The target was molybdopterin cofactor biosynthesis protein D from Leptospira, or possibly one domain of it: MKVEILCFAALKDFFPIKQTIEIEFNFNVSQLKEFLGKQNPNAVKILNVSRVSINQRIVKEAEIIPENAIIAILPPSSGG

The starting binder was a nanobody, numbered here sequentially along its chain: DVQLVESGGGLVHPGGSLRLSCAASGRTFSIYAMGWFRQAPGKDREFVAAIILSMDFAYYADSVQGRFTISRDNDKNSVYLQMNSLKPEDTAVYYCAAAVEDSGGVDESDYDYWGRGTQVTVSS

The two are predicted to dock like this:
């Protein structure tokens, strides 16, 4: 199934700001983070601490991703 | 630095609506995101909604999605929270928050500046 990924803040150093990817049906948020981490292992740490929205709603790691979802990955403040 | 002033709180019956406003002043050119948190008596402050200004991208806590809408005005120094279908559980002090780093997250620690809060009471 197709989903759209929006990457914000420091995540833009590891992934395109916007991309469409194909994932299996019934992927949850945790599985998506693992999939992206395999594409770019340098992003694993920031992905693990990032919050995720599905269609603008903040969700938990176990949330199942619907077809054609718009997924935003929102890392915490860099803190400085 | 940055000052945030909330307004628009009040008392409303269940099912009613309120619109909160937050005006930012000071060094507003550095603001990356603005949002709303709320704190009910005896509870921790919790995320409600935020908007990343450069992307015009809004996101919401699960508990308010579909009922609340965050928006900004044309000068980009003010944000609004339209609260519809209010429930007694929405009773809280609502705080405006601003982040100057390129993040806006959902945690209090992700936000650098805070307003004093405005009370919203939903009661029959």
């Amino acid at each position: 199934m197709k989903v759209e990924i929006l990457c914000f803040a420091a995540l833009k150093d590891f992934f395109p700001i916007k991309q469409t990817i194909e994932i299996e049906f019934n992927f949850n948020v945790s599985q998506l983070k693992e999939f992206l981490g395999k594409q770019n292992p340098n992003a694993v740490k920031i992905l693990n601490v990032s919050r995720v929205s599905i269609n603008q709603r903040i969700v938990k790691e176990a949330e199942i991703i619907p077809e054609n979802a718009i997924i935003a990955i929102l890392p915490p403040s860099s803190g400085g | 630095d940055v000052q945030l002033v909330e307004s628009g709180g009040g008392l409303v019956h269940p099912g009613g609506s309120l619109r909160l406003s937050c005006a930012a002043s000071g060094r507003t050119f550095s603001i990356y995101a603005m949002g709303w948190f709320r704190q009910a008596p005896g509870k921790d402050r919790e995320f409600v909604a935020a908007i990343i200004l450069s992307m015009d991208f809004a996101y919401y806590a699960d508990s308010v999605q579909g009922r609340f809408t965050i928006s900004r005005d044309n000068d980009k120094n003010s944000v609004y929270l339209q609260m519809n279908s209010l429930k007694p559980e929405d009773t809280a002090v609502y705080y405006c928050a601003a982040a100057v780093e390129d993040s806006g997250g959902v945690d209090e620690s992700d936000y650098d500046y805070w307003g004093r809060g405005t009370q919203v009471t939903v009661s029959s």

No affinity experiments underlie this account; every structure and binding outcome is a prediction.

In the first candidate, the CDR1 mutation Met34Val was predicted to leave binding essentially unaltered. Neither methionine nor the shorter, branched valine made lasting contact with the target, which probably explains the indifference. The starting design remained the template, the best binder so far and the basis for further mutation.

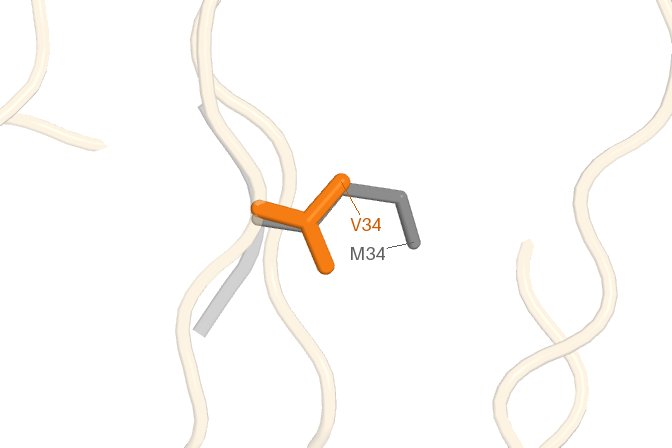
Met34Val, with no target residue near enough to draw; close-ups show old side chains in gray, new ones in orange and target residues in blue. Only one of the repeated predictions is pictured each time, with dashes for its possible hydrogen bonds; a bond that most other predictions lack is treated as absent in the text.

With Asp102Val, Ser103Glu and Gly105Phe in CDR3, the modelled grip on the target loosened greatly. Val102 gave up the aspartate's contact with target Ala9, Glu103 lay against that alanine instead of target Ser77, and Phe105 reached target Leu74. The new hydrophobic contact did not rescue the combination, and no single mutation could be blamed.

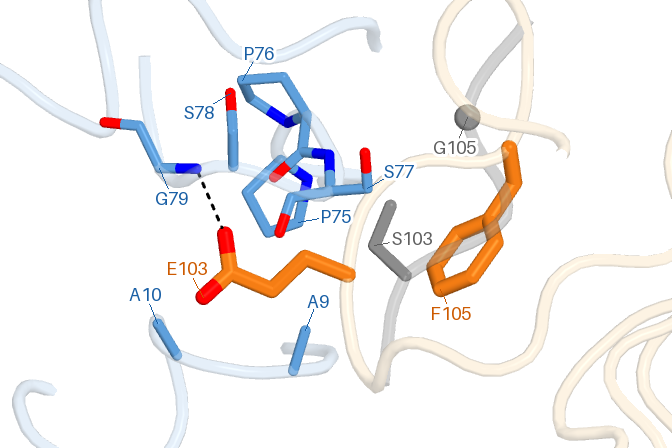
Ser103Glu and Gly105Phe beside target Ala9, Ala10 and the stretch from Pro75 to Gly79.

Phe57Ile, in CDR2, amounted to a severe downgrade in predicted binding. The phenylalanine had rested against target Leu6, Phe8, Gln56 and Ala72, whereas the variant could not be placed reliably on the target. Isoleucine is also hydrophobic, so this largely nonpolar patch seemed to need the breadth and flatness of a ring as well.

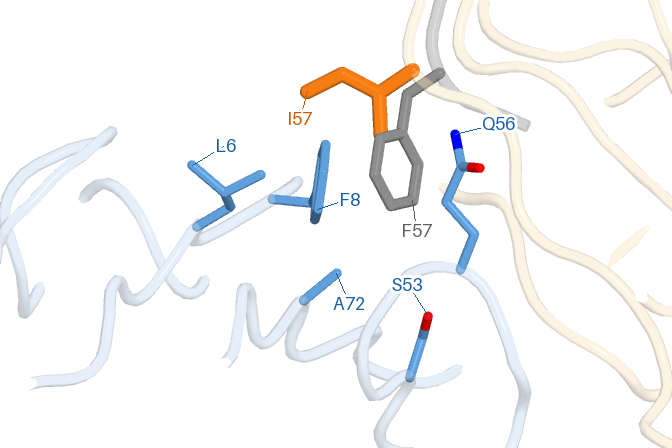
Phe57Ile among target Leu6, Phe8, Ser53, Gln56 and Ala72.

All told, the candidate carrying Phe29Asp, Ala58Thr and Ser103Asp was expected to bind about as well as the template. Position 29 in CDR1 stayed out of steady contact. In CDR2, Thr58 kept the backbone hydrogen bond to target Gln56 and added a side-chain bond. Asp103 left target Ser77 to hydrogen-bond with the backbone of target Ala9 and form a salt bridge with target Lys12. These polar additions brought no net gain, and the mutations were not retained.

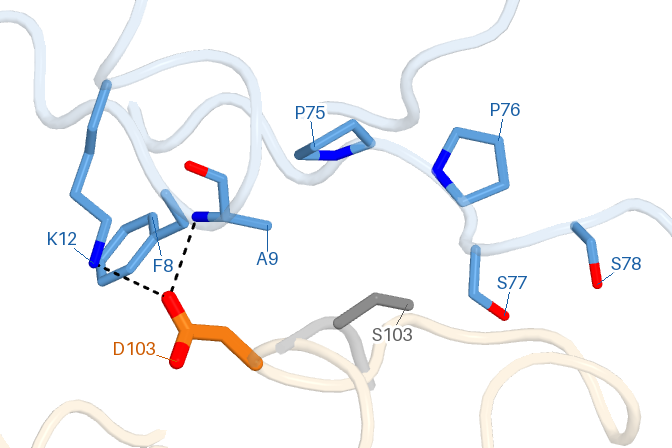
Ser103Asp near target Phe8, Ala9, Lys12 and Pro75 to Ser78.

Once Ser103Leu was made, the computed interaction was badly undermined. The leucine traded target Ser77 for Ala9 and Leu74, while the binder's Asp102 lost its contact with Ala9. A bulky nonpolar group apparently drew this part of CDR3 into a less favorable arrangement.

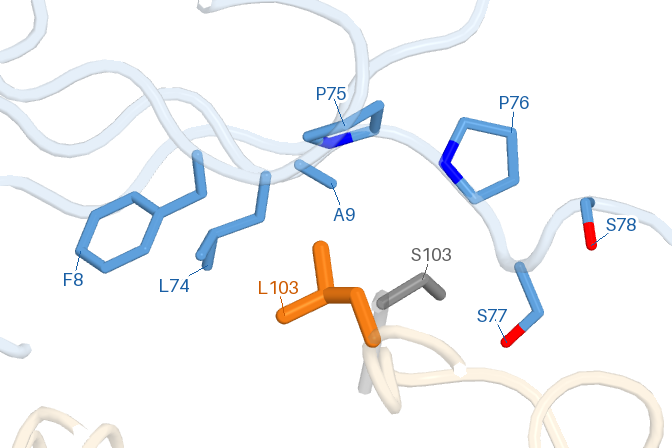
Ser103Leu with target Phe8, Ala9 and Leu74 to Ser78.

In the next candidate, Gly105Ala boosted predicted binding. The glycine had made no steady contact, and the alanine only grazed target Pro75, but its neighbors engaged. The binder's Gly104 formed a backbone-to-backbone hydrogen bond with Pro75, Val106 met target Leu74, and Tyr59 met target Gln56. Alanine restricts backbone freedom, so it may have settled CDR3 into a useful shape. This candidate became the template.

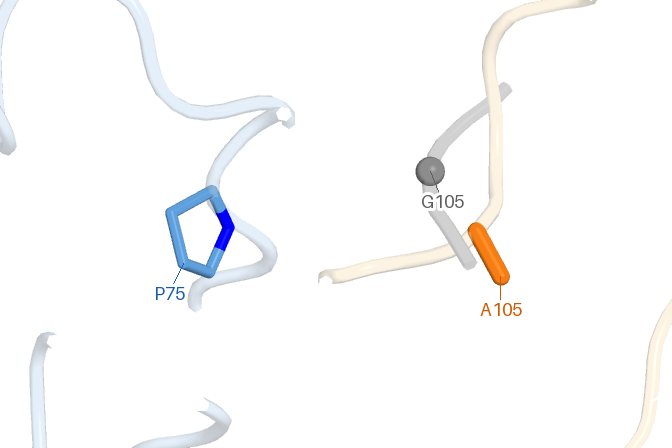
Gly105Ala next to target Pro75.

The predicted grip of the Tyr59His variant neither tightened nor loosened appreciably. Histidine lay against target Gln56, Ile58 and Leu74 just as tyrosine had, suggesting that a smaller aromatic ring could do the same job in CDR2. The template kept its tyrosine.

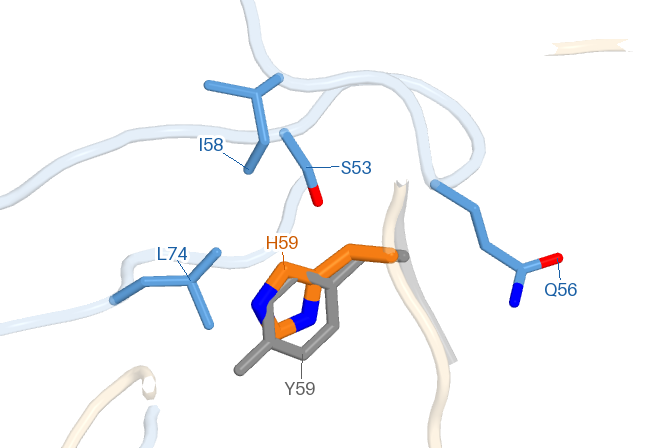
Tyr59His facing target Ser53, Gln56, Ile58 and Leu74.

Together, Tyr59Asp, Asp102Gly and Ser103Ala represented a steep downgrade in computed binding. No dependable complex emerged. In the template, Tyr59 had covered target Gln56, Ile58 and Leu74, Asp102 had touched target Ala9, and Ser103 had lain along target Pro76 and Ser77. Replacing a ring with a charge beside nonpolar residues was plausibly costly, although trimming the CDR3 side chains could also have contributed.

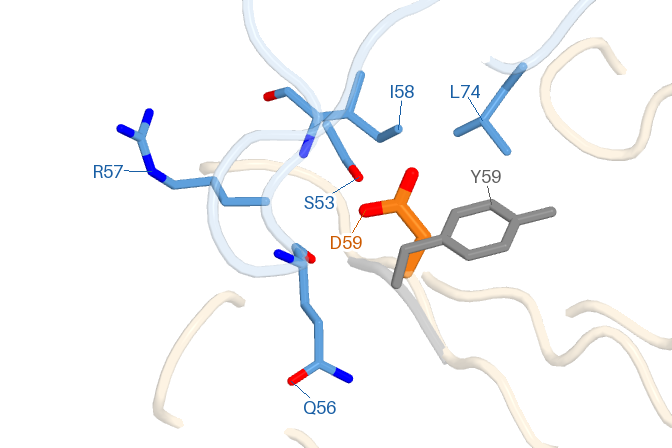
Tyr59Asp, with the variant overlaid on the earlier design's pose, near target Ser53, Gln56, Arg57, Ile58 and Leu74.

On balance, the variant with Gly104Ala and Asp110Gly was predicted to bind far more weakly. Ala104 touched target Phe8 and Leu74 but lacked the glycine's backbone bond to target Pro75. Asp110, also in CDR3, had hydrogen-bonded to both the backbone and side chain of target Ser77, which Gly110 merely brushed. Losing these bonds probably outweighed a new salt bridge between the binder's Asp102 and target Lys12.

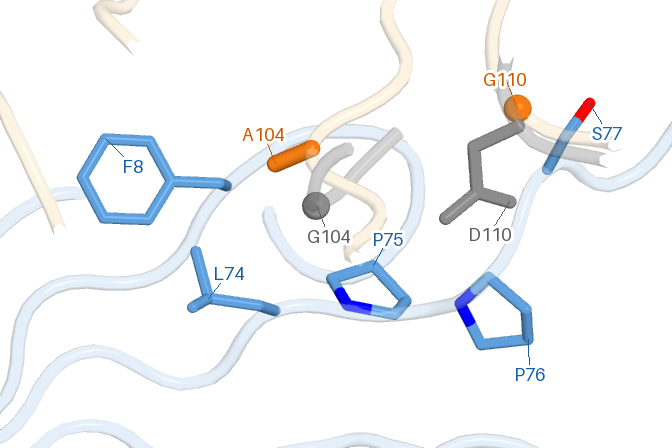
Gly104Ala and Asp110Gly beside target Phe8 and Leu74 to Ser77.

With Ser103Arg in place, the modelled interaction was weakened. Arginine stayed against target Ser77 but lost the serine's contact with target Pro76. As with leucine, a larger side chain seemed to sit poorly here, though the penalty was milder.

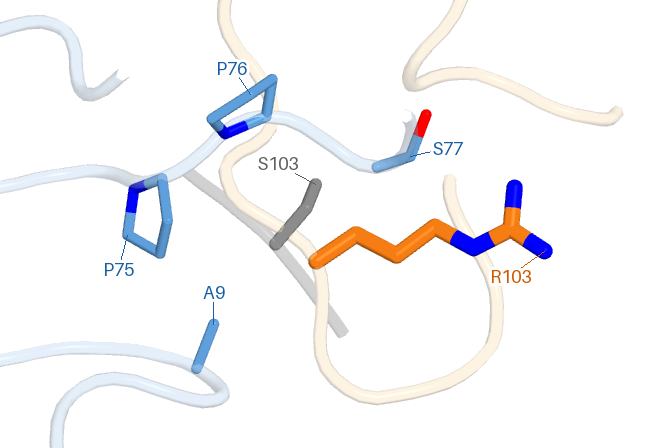
Ser103Arg near target Ala9, Pro75, Pro76 and Ser77.

In another candidate, Tyr32Ile, Tyr59Trp and Asp107Glu sharply reduced predicted binding. Ile32 in CDR1 lost the tyrosine's faint contact with target Phe8 and Ala9. Trp59 kept the earlier contacts and extended to Phe8, while Glu107 in CDR3 preserved the aspartate's salt bridge with target Arg51. So little was lost that the contacts did not explain the decline.

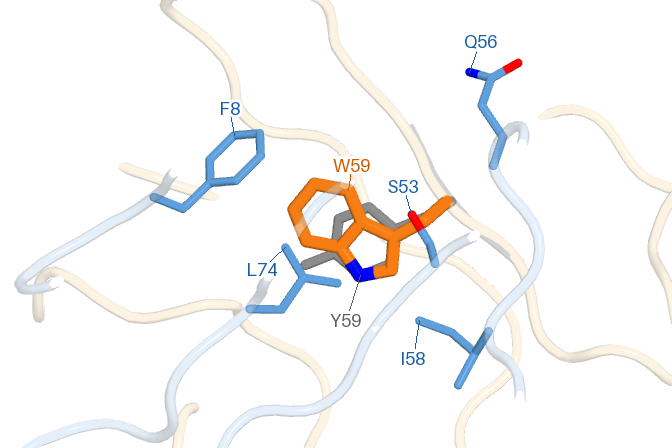
Tyr59Trp among target Phe8, Ser53, Gln56, Ile58 and Leu74.

The computed grip tightened with Ala58Thr and Glu101Arg. Threonine again added a side-chain hydrogen bond to target Gln56. In CDR3, Arg101 hydrogen-bonded to target Ser77, which the glutamate had only skimmed, and the framework residue Phe47 came against target Ile58. Arginine's long reach and hydrogen-bond donors may have suited the serine, but neither mutation was tested alone. Both entered the template.

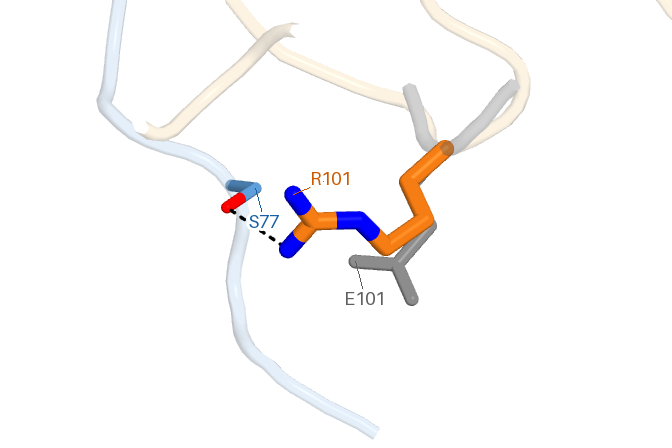
Glu101Arg beside target Ser77.

Asp102Glu counted as a roughly neutral mutation for predicted binding. The longer acid kept the contact with target Ala9 and reached target Lys12 to form a salt bridge. Such pairs often yield little because both charges must shed water, which may have been the case here. The template was unchanged.

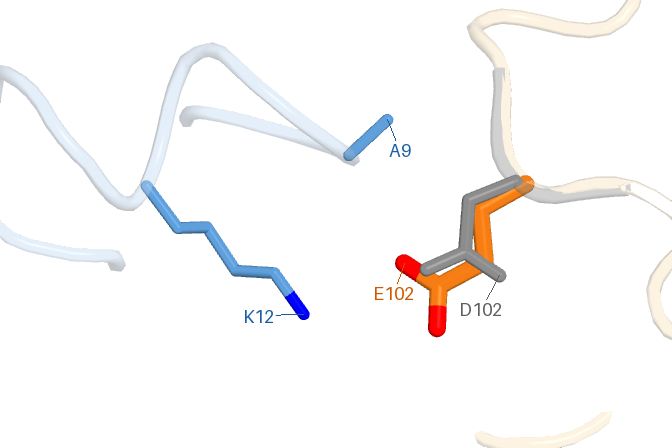
Asp102Glu with target Ala9 and Lys12.

Taken as a whole, the candidate with Met55Glu, Asp102Glu and Gly104Val was expected to bind more strongly, and it became the template. Glu55 in CDR2 kept the methionine's contact with target Phe8 and paired with target Lys12, while Glu102 only grazed target Ala9. Val104 preserved the backbone bond to target Pro75, showing that glycine was not required for it. The binder's Ser103 gained hydrogen bonds to the backbone of target Pro75 and Pro76, although its Asp107 lost the salt bridge with target Arg51. Since Asp102Glu alone had been neutral, the gain probably involved one or both of the other mutations.

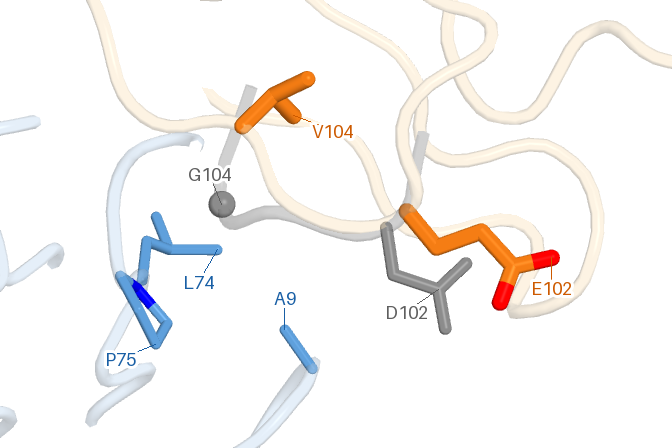
Gly104Val and Asp102Glu near target Ala9, Leu74 and Pro75.

After Arg101Thr and Asp110Phe were introduced, the predicted interaction was greatly weakened. The short threonine made no steady contact, and Phe110 touched target Pro76 but could not replace the aspartate's hydrogen bonds. Both positions thus let go of target Ser77, and the binder's Ser103 lost its bonds to the backbone of Pro75 and Ser77. The polar network around this target loop appeared to unravel.

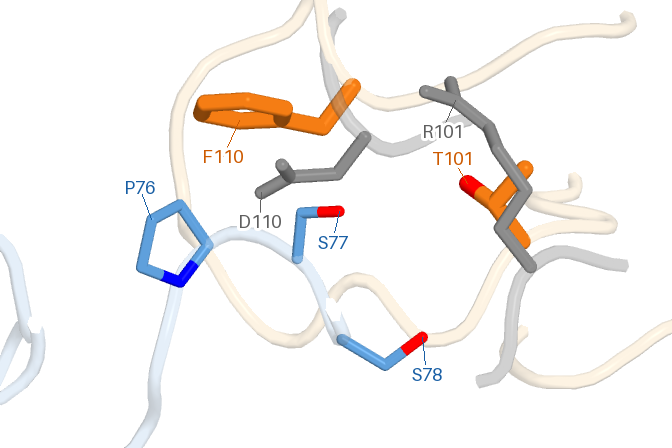
Asp110Phe and Arg101Thr beside target Pro76, Ser77 and Ser78.

In a further candidate, Glu55Tyr and Asp110Phe heavily reduced computed binding. Tyr55 stayed against target Phe8, and the binder's Glu102 took over the salt bridge with target Lys12. Phe110 lay on target Pro76 and Ser77 without hydrogen bonding, and Arg101, though unmutated, lost its hold on Ser77. This suggested that Asp110 helped organize its neighbors, although the tyrosine's share of the loss was unknown.

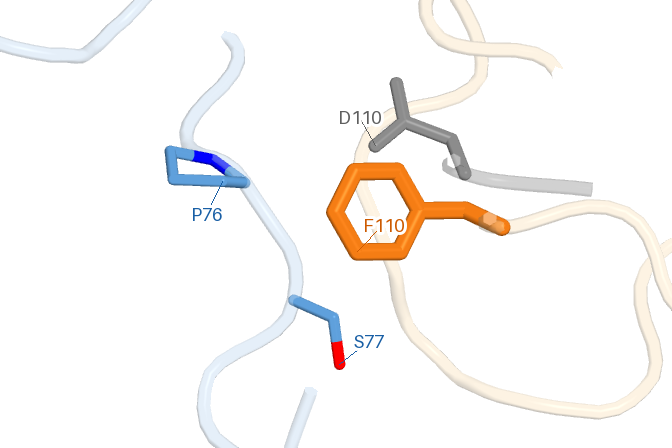
Asp110Phe against target Pro76 and Ser77.

The modelled grip of the variant bearing Val106Asp and Asp107Ile loosened greatly. Asp106 kept the valine's contacts with target Arg51 and Ile58 and added a salt bridge to the arginine. Ile107 brushed Arg51, whereas the aspartate had brushed target Pro76. Nearby, the binder's Ala105 parted from target Leu74 and its Ser103 lost the bond to target Pro75. A charge beside the nonpolar Ile58 may have cost more than the salt bridge returned.

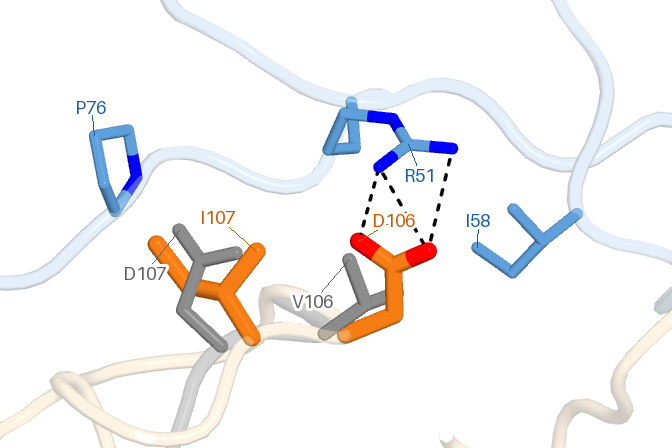
Val106Asp and Asp107Ile near target Arg51, Ile58 and Pro76.

The combination of Glu55Asp, Ser103Asn and Asp110Ser was a major downgrade in predicted binding. The variant had no trustworthy placement, so its contacts could not be read. The replaced residues had held target Phe8 and Lys12, the backbone from Pro75 to Ser77, and the Ser77 side chain. All the replacements were polar, which suggested that reach and geometry mattered too.

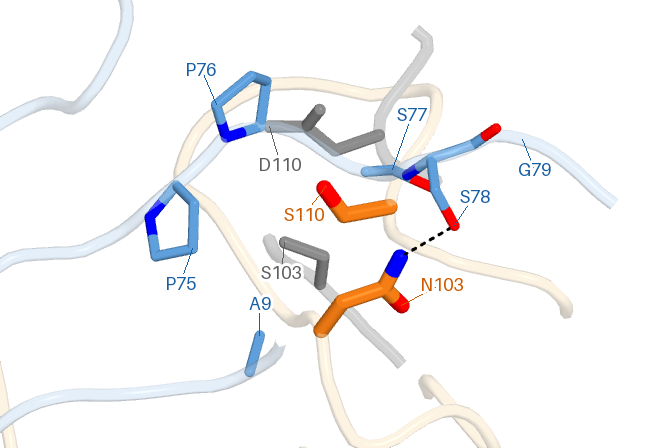
Ser103Asn and Asp110Ser with target Ala9 and Pro75 to Gly79.

The best design overall was therefore the template carrying Met55Glu, Ala58Thr, Glu101Arg, Asp102Glu, Gly104Val and Gly105Ala. It was predicted to bind far better than the starting nanobody, with a confidently modelled interface.

Its sequence was: DVQLVESGGGLVHPGGSLRLSCAASGRTFSIYAMGWFRQAPGKDREFVAAIILSEDFTYYADSVQGRFTISRDNDKNSVYLQMNSLKPEDTAVYYCAAAVRESVAVDESDYDYWGRGTQVTVSS

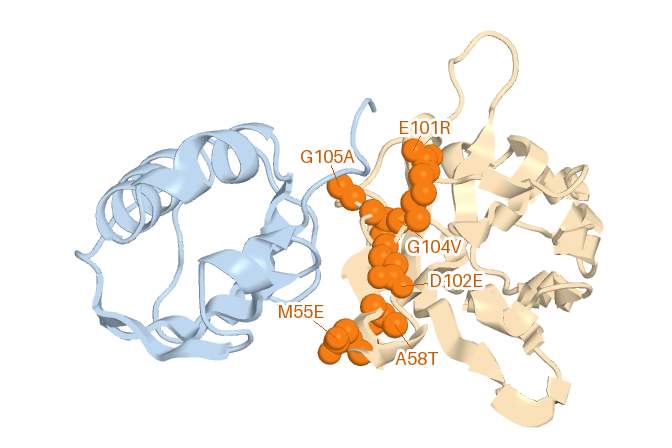
The final complex, with the target in pale blue, the binder in pale orange and side chains that differ from the start as orange spheres.

Against the target's strands, the predictions favored aromatic rings in CDR2: Phe57 over target Leu6, Phe8 and Ala72, and tyrosine or histidine at position 59 over target Ile58 and Leu74. The binder's Ile52 and Glu55 also rested on Phe8, with the glutamate reaching target Lys12. Its Thr58 and Tyr60 hydrogen-bonded along target Gln56 to Ile58, and its Asp62 and Gln65 engaged target Arg57, although those framework residues were never varied.

Along the target loop from Pro75 to Ser77, the predictions favored well-placed hydrogen bonds from CDR3, supplied by Arg101, a small polar Ser103, the backbone of Val104 and Ser109, and Asp110. Compact nonpolar Ala105 and Val106 covered the adjoining surface around target Arg51, Ile58 and Leu74.

The clearest changes to avoid were exchanging the ring at binder position 57 for isoleucine and placing leucine or arginine at 103. Every candidate that replaced Asp110 also fared far worse, though always with other mutations present. An added salt bridge or hydrophobic contact was no assurance of stronger predicted binding, especially when the hydrogen bonds to the target loop were lost along the way.